Side-chain replacements in a nanobody against a MoaD/ThiS family protein

The surface covered by this nanobody on a MoaD/ThiS family protein from Natrarchaeobius combines helical patches with loops, and mixes nonpolar side chains with charged ones. Every structure and effect described here comes from computation, and none has been confirmed by experiment.

Target sequence: MTVEIRVFGPFRDVVGRKHVTWPVTRGMTVDDLLTELVERHPAVEHYLYDDDELVHRIAITKNKAHIGQLEGVDTVIEDGDTIRIAPPVSGGGSADYQPTEFGR

Starting nanobody sequence: QVQLQESGGGLVQPGGSLRLSCAASGRIDGRYPMSWFRQAPGKEREFVAVAPGSGGSTFYADSVQGRFTVSRDDAKNTVYLQMNSLKPEDTAVYYCAIDIFDRSGYYSRYWGQGTQVTVSS

Computed backbone of the complex, before any changes:
């Protein structure tokens, strides 16, 4: 079972690519996925967490749904899902960020 | 608003060393990540190193691991890149960046103007 992780902005910088195919197991959550991503790419942690809490307004989607509309970080990941991780930007994006995919 | 200024670039022979500096204007919270990027002619800008803040672990691109060291002096609002064992493929404009999360939780990245590093025989 696999998912596609798409990273944006500073996440892309420290992951080194736009997409990663990621192995998943039954019952794996977004929280588990983020833990594994940090284990493989430690610098991701500095952009995901502030004082051990997920950065407020961080944009994580499962397919086209923001996880805040689902079960948050406890949202279960399924085979063939696309998970998008982007920093929270206020408007006028940086050259490294494409926020229009999250606004749908 | 934050302004960044890089310095310390120059021409150096293969195997040589340079130390880049990046000074940030204003008072900068030591927890904001500061990082180095580079752009060689005809290539896209690529990540080099990040100093995530006091006590945080530094991180390096594979191409520079073991040769480059990033460090910070928060009292001077300055990040450094010590570049050792330089190779011709390290030739690029080097950029400093800072990532700031504001009180409302929004992220912004600010860039310096760049400093040229040229490694050639």
């Amino acid at each position: 079972m696999t998912v596609e992780i798409r990273v944006f902005g500073p996440f892309r910088d420290v992951v080194g690519r736009k997409h990663v195919t990621w192995p998943v197991t039954r019952g794996m959550t977004v929280d588990d996925l983020l833990t594994e991503l940090v284990e493989r790419h430690p610098a991701v942690e500095h952009y995901l967490y502030d004082d051990d809490e997920l950065v407020h307004r961080i944009a994580i989607t499962k397919n086209k749904a923001h996880i805040g509309q689902l079960e948050g970080v406890d949202t279960v990941i399924e085979d063939g899902d696309t998970i998008r991780i982007a920093p929270p930007v206020s408007g006028g994006g940086s050259a490294d960020y494409q926020p229009t995919e999250f606004g749908r | 608003q934050v302004q960044l200024q890089e310095s310390g670039g120059g021409l150096v022979q293969p195997g040589g060393s340079l130390r880049l500096s990046c000074a940030a204007s204003g008072r900068i919270d030591g927890r904001y990540p500061m990082s180095w990027f580079r752009q060689a002619p005809g290539k896209e800008r690529e990540f080099v190193a990040v100093a995530p803040g006091s006590g945080g672990s530094t991180f390096y691109a594979d191409s520079v691991q073991g040769r480059f060291t990033v460090s910070r002096d928060d009292a001077k609002n300055t990040v450094y890149l010590q570049m050792n064992s330089l190779k011709p493929e390290d030739t690029a404009v080097y950029y400093c960046a800072i990532d700031i999360f504001d009180r409302s939780g929004y992220y912004s990245r600010y860039w310096g103007q760049g400093t040229q590093v040229t490694v050639s025989s």

Residues are numbered sequentially along each chain, without an antibody numbering scheme. On the target's helices, nanobody framework residues F37 and F47 cover D13, while F59 of CDR2 covers V14 and A43. Nanobody P33 in CDR1 meets target Y47, and P52 in CDR2 meets target H46. CDR3, which includes positions 99 to 110, supplies the remaining contacts. Every replacement is in the nanobody, and each variant is made from and compared with the incumbent, the best design so far.

The first variant, Y107I with R109I, is computed to be strongly unfavorable. In the incumbent, Y107 lies against target P10, P87 and P88 and shares a backbone hydrogen bond with P88, while R109 forms salt bridges with target D13 and D96. Isoleucine offers neither a flat ring nor a charge, and the variant cannot be placed reliably on the target.

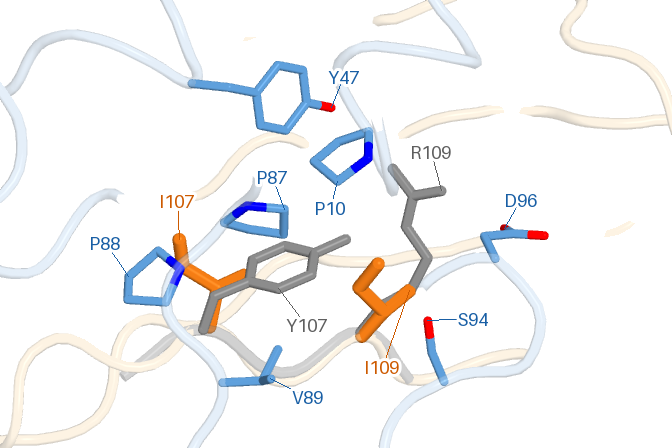
Y107I and R109I are laid onto the earlier pose near target P10, P87, P88 and D96, with old side chains gray, new ones orange and target residues blue. Each close-up shows one of several predicted models, with close polar atoms joined by dashes; the discussion ignores those that don't recur across predictions.

S104G with Y107N is predicted to be very harmful, and its placement is uncertain. S104 hydrogen bonds to target R57 through its backbone, which glycine retains, though with more flexibility. Asparagine is probably a poor substitute for a ring among the target's prolines.

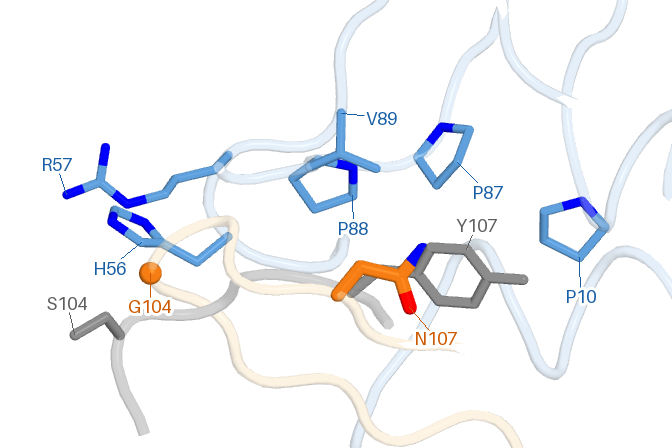
S104G and Y107N are overlaid on the earlier pose near target P10, R57, P87 and P88.

Pairing P52D with S104N is also computed to be highly unfavorable, with no dependable pose. Aspartate puts a charge where proline rested against target H46, and asparagine alters the residue whose backbone holds target R57. Either could be responsible.

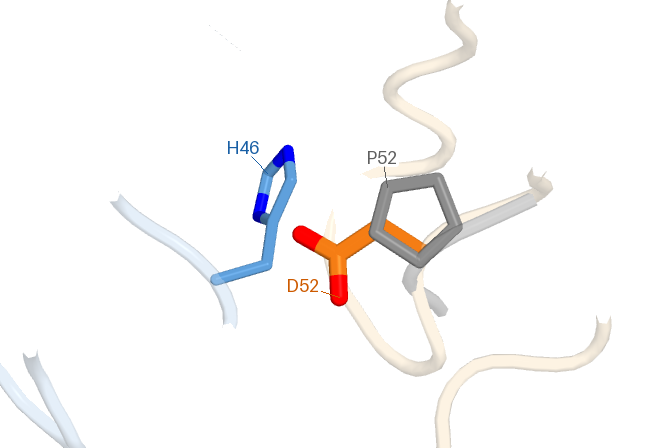
P52D is overlaid on the earlier pose beside target H46.

For Y106I with Y107D, the predicted harm is large. Y106 hydrogen bonds to target R57 and lies along R57, V89 and S90. The variant, whose pose is unresolved, loses both neighboring rings and brings a carboxylate to the target's prolines, where shedding water would be costly.

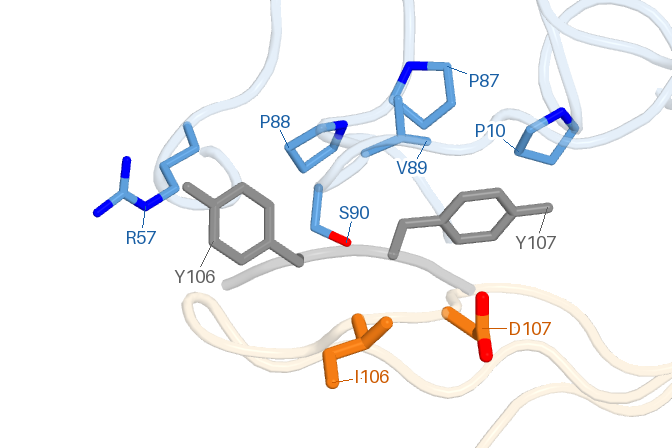
Y106I and Y107D are overlaid on the earlier pose near target R57, P87, P88 and S90.

S104R with Y107D is computed to be strongly unfavorable too, and yields no reliable pose. Y106 is intact this time, but aspartate again replaces the ring at 107, and the new arginine may be repelled by target R57.

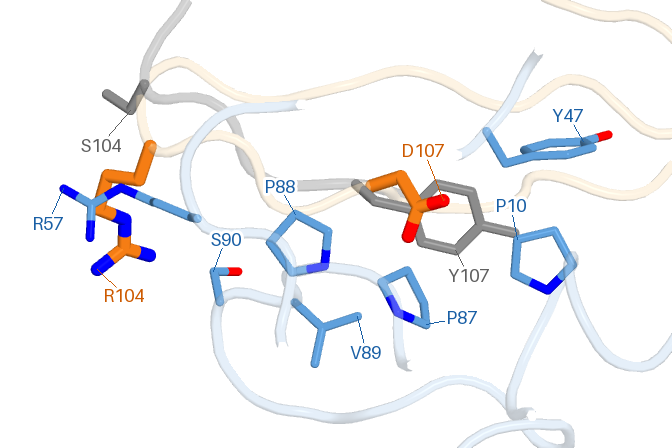
S104R and Y107D are overlaid on the earlier pose near target P10, R57 and P88.

The combination of Y106F and Y107H is predicted to be very harmful. Both positions stay aromatic, yet the pose is doubtful. Phenylalanine lacks the hydroxyl that can hydrogen bond to target R57, and histidine is smaller and more polar than tyrosine, so aromaticity alone appears insufficient.

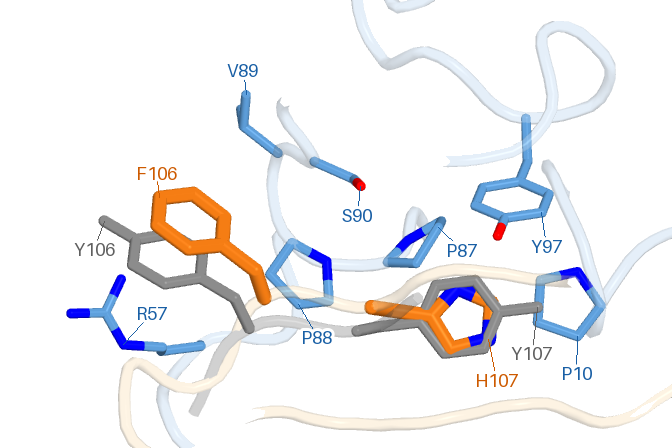
Y106F and Y107H are shown with target R57, P87, P88 and S90.

G105Q with Y107W is computed to be unfavorable, though less severely. G105 only grazes target H56, R57 and P88. Both replacements add bulk and might crowd the loop, but the placement is too uncertain to show this.

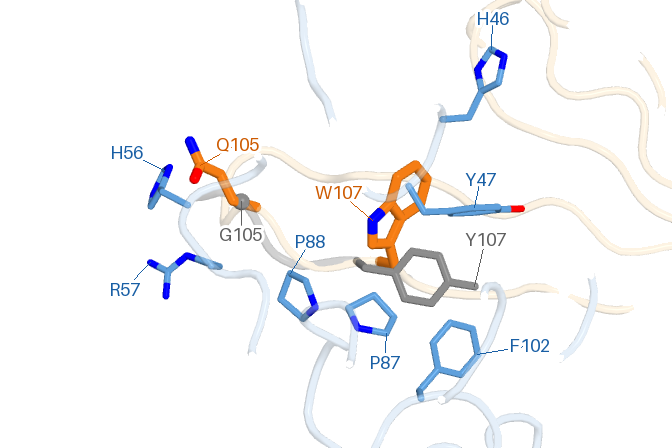
G105Q and Y107W are shown with target Y47, H56, R57 and P88.

Combining D99I and R109Y is predicted to do great harm. D99 rests against target Y47 and hydrogen bonds to it, which an isoleucine side chain cannot do. Tyrosine likewise cannot reproduce the salt bridges of R109. No trustworthy pose emerges.

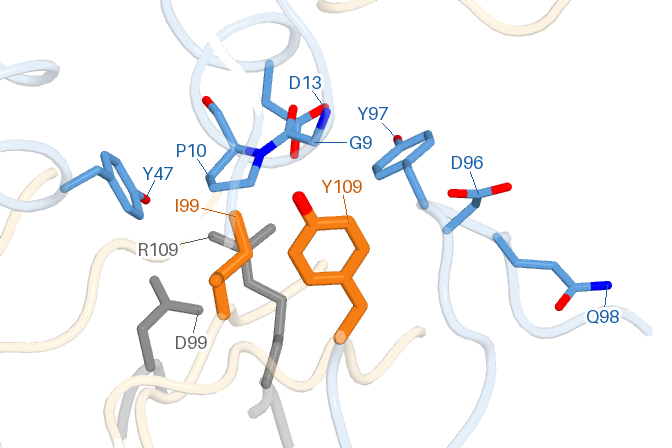
D99I and R109Y are shown with target D13, Y47 and D96.

P52F with Y107F is computed to be strongly favorable, and this variant becomes the incumbent. Where proline met only target H46, F52 spans A43, H46 and Y47. F107 keeps the tyrosine's proline contacts and backbone hydrogen bond and adds target Y47 and Y97. Nanobody S57 in CDR2 gains a hydrogen bond to target H46 and R109 meets target Y97, although F101 leaves target P88.

A larger ring at 52 plausibly covers more of the helix, while losing the hydroxyl at 107 may let that ring settle into nonpolar surroundings. The two replacements share the credit, since neither is tested alone.

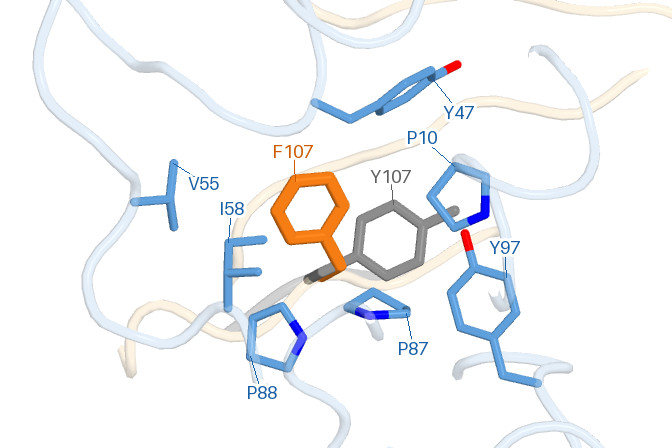
Y107F is shown with target P10, Y47, P87, P88 and Y97.

F52V with F107L is predicted to be very harmful, leaving the pose undetermined. Both side chains remain hydrophobic, but they are smaller and branched. The target's prolines and aromatic residues seem to call for the reach and flat face of a ring at one or both positions.

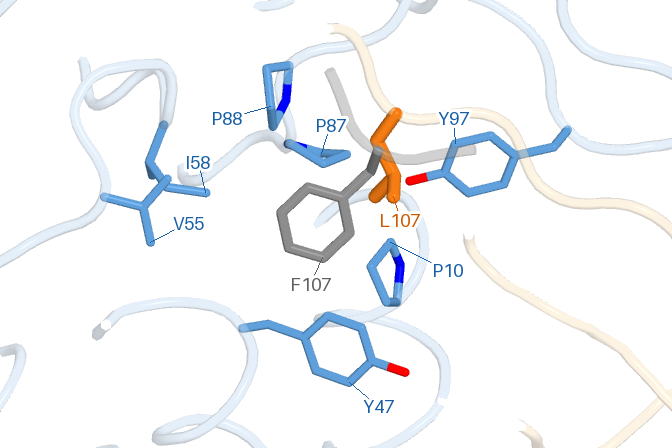
F107L is shown with target P10, Y47, P87, P88 and Y97.

The pair F52S and S108K is computed to be highly unfavorable and has no credible placement. Serine is too short to cover target A43, H46 and Y47 as F52 does. S108 has no lasting target contact, but the added lysine could still contribute to the loss.

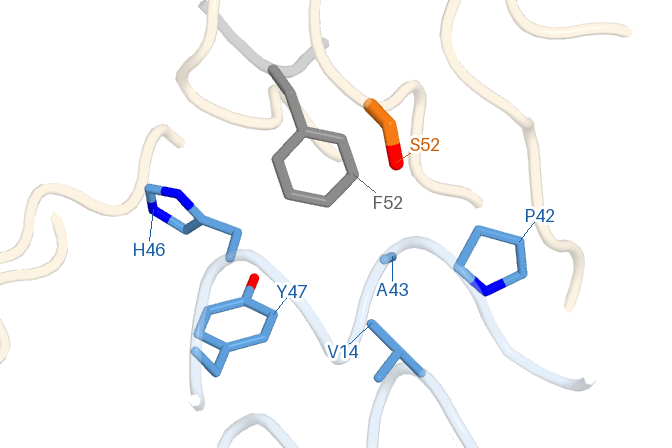
F52S is shown with target A43, H46 and Y47.

Y32D with S35L, both in CDR1, is predicted to be helpful, and the incumbent now carries them along with F52 and F107. Position 32 makes no steady target contact before or after. L35 brushes target Y47, which serine did not, and nanobody F101 regains target P88. Leucine may fill space at the edge of the interface, but these small changes do not fully explain the gain.

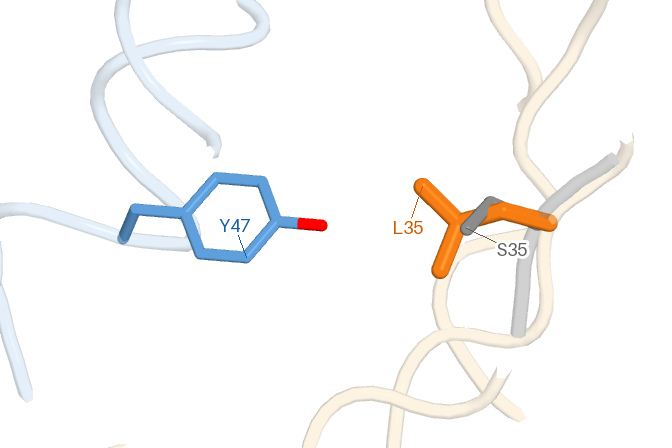
S35L is shown with target Y47.

G105I with S108E is computed to be strongly unfavorable. I105 only skims target R57 and P88, and E108 just reaches target S90. Meanwhile Y106 stops lying against target R57 and F107 loses target Y47. As with glutamine earlier, a side chain at 105 may disturb a loop shape that glycine permits.

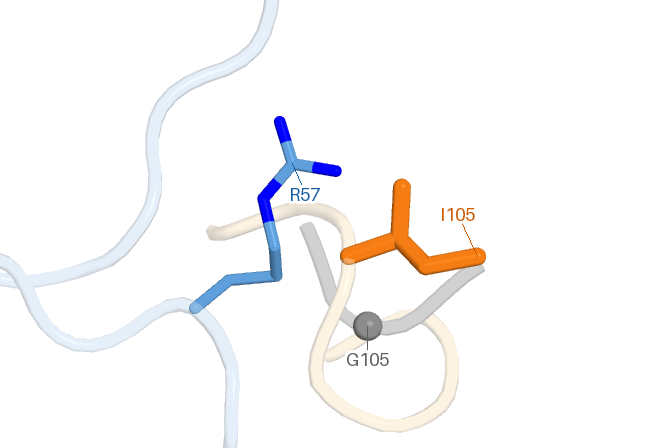
G105I is shown with target R57.

Together, S57N and S108G are predicted to be very harmful. N57 fails to keep the serine's hydrogen bond to target H46, position 108 remains out of contact, and the pose shifts. Nanobody P33 and F101 move from target Y47 and V55, respectively, onto H46, and F59 loses target A43. A new salt bridge from nanobody D102 to target R57 evidently does not compensate.

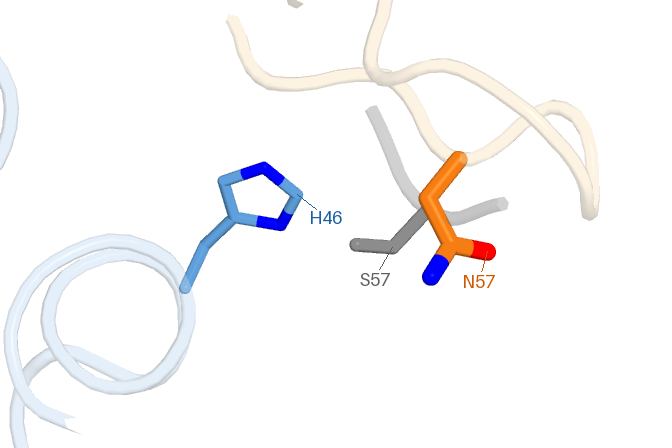
S57N is shown with target H46.

L35S with Y106R is computed to be unfavorable. Restoring serine removes the light contact with target Y47, and F107 loses that residue too. R106 keeps only target S90, giving up V89 and the hydrogen bond and packing with R57, perhaps because the two arginines repel each other.

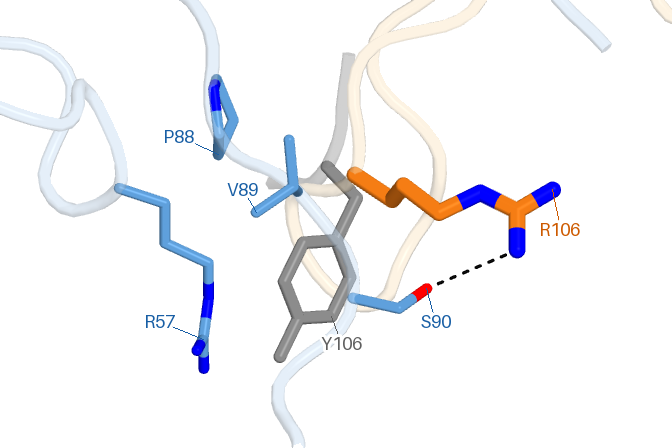
Y106R is shown with target R57, P88, V89 and S90.

D99L with F107Y is predicted to be very harmful. L99 touches target P10 and Y47 but cannot hydrogen bond to the latter. The restored Y107 exchanges target Y47 and Y97 for V89, and its backbone hydrogen bond moves from P88 to S90. The whole nanobody shifts, with P33 leaving target Y47 and F101 leaving target V55, so the added nonpolar contacts seem to come at the cost of the overall fit.

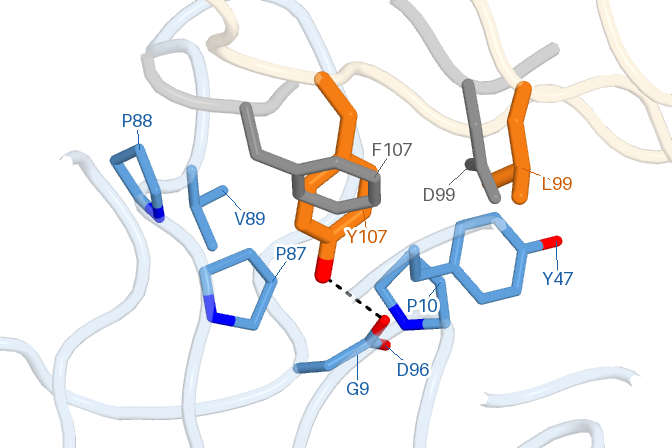
D99L and F107Y are shown with target P10, Y47, P87, P88 and V89.

D99L with S108A is computed to be strongly unfavorable, and no pose is well supported. Here F107 is retained, and the accompanying change is a small one at a position without steady contact. This points, without proof, to the loss of the D99 hydrogen bond with target Y47.

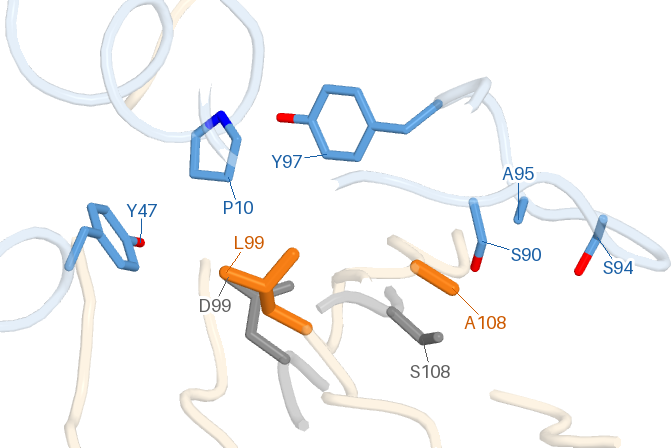
D99L and S108A are shown with target P10, Y47 and S90.

For F101N with S108N, the prediction is again one of great harm. N108 gains a hydrogen bond to target S90 and Y106 reaches target P88. However, N101 abandons target V55 and P88, and F107 loses target Y47. The new polar contact probably cannot repay the lost nonpolar burial.

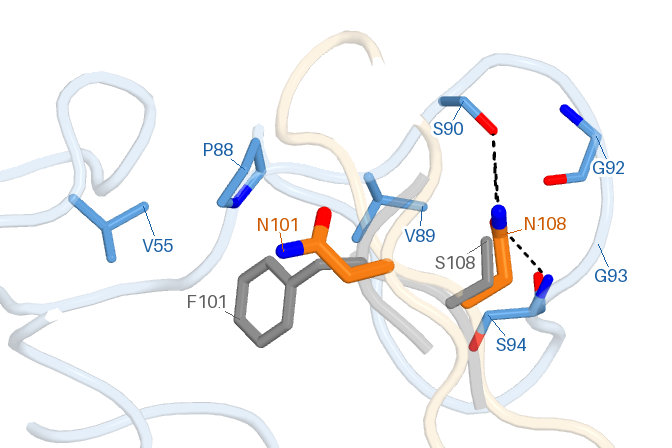
F101N and S108N are shown with target V55, P88 and S90.

P33E with Y110N is computed to be highly unfavorable, with an uncertain pose. Glutamate puts a flexible, charged side chain where proline rested against target Y47. Y110 has no steady target contact, though it may support CDR3, so the cause is unsettled.

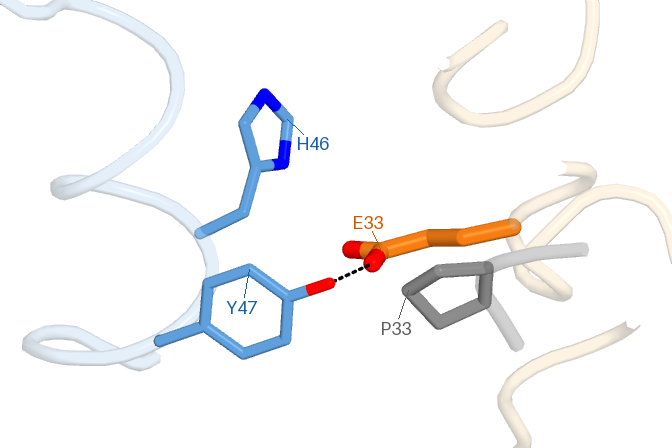
P33E is shown with target H46 and Y47.

The best design overall carries Y32D, S35L, P52F and Y107F. It is computed to be much more favorable than the starting nanobody, and its interface is predicted with confidence.

Final nanobody sequence: QVQLQESGGGLVQPGGSLRLSCAASGRIDGRDPMLWFRQAPGKEREFVAVAFGSGGSTFYADSVQGRFTVSRDDAKNTVYLQMNSLKPEDTAVYYCAIDIFDRSGYFSRYWGQGTQVTVSS

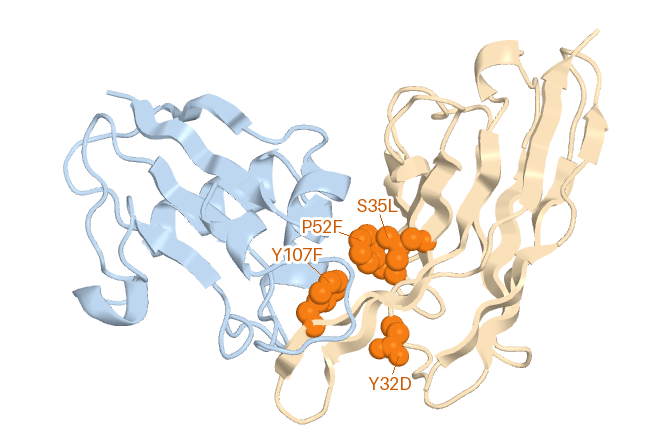
The whole final complex is shown with the target pale blue, the nanobody pale orange and the side chains that differ from the start as orange spheres.

Against this target, the predictions favor phenyl rings over its nonpolar patches: nanobody F52 across target A43, H46 and Y47, F107 among P10, Y47, P87, P88 and Y97, and F101 on V55 and P88. Target Y47 is central, also meeting nanobody P33 and, lightly, L35, which is favored in company with D32. Nanobody F37 and F47 over target D13 and F59 over V14 and A43 complete the cover, though these positions are never varied.

Around the rings, the predictions favor specific polar partners: aspartate at 99 for target Y47, serine at 57 for target H46, tyrosine at 106 and the backbone of S104 for target R57, and arginine at 109 for target D13 and Y97. They argue against small, branched or charged substitutes for the rings, hydrophobic residues at 99, bulk at 105 and positive charge near target R57, and no change tried at 108 appears in an improved variant. Because every variant pairs two replacements, each single-position preference remains an inference.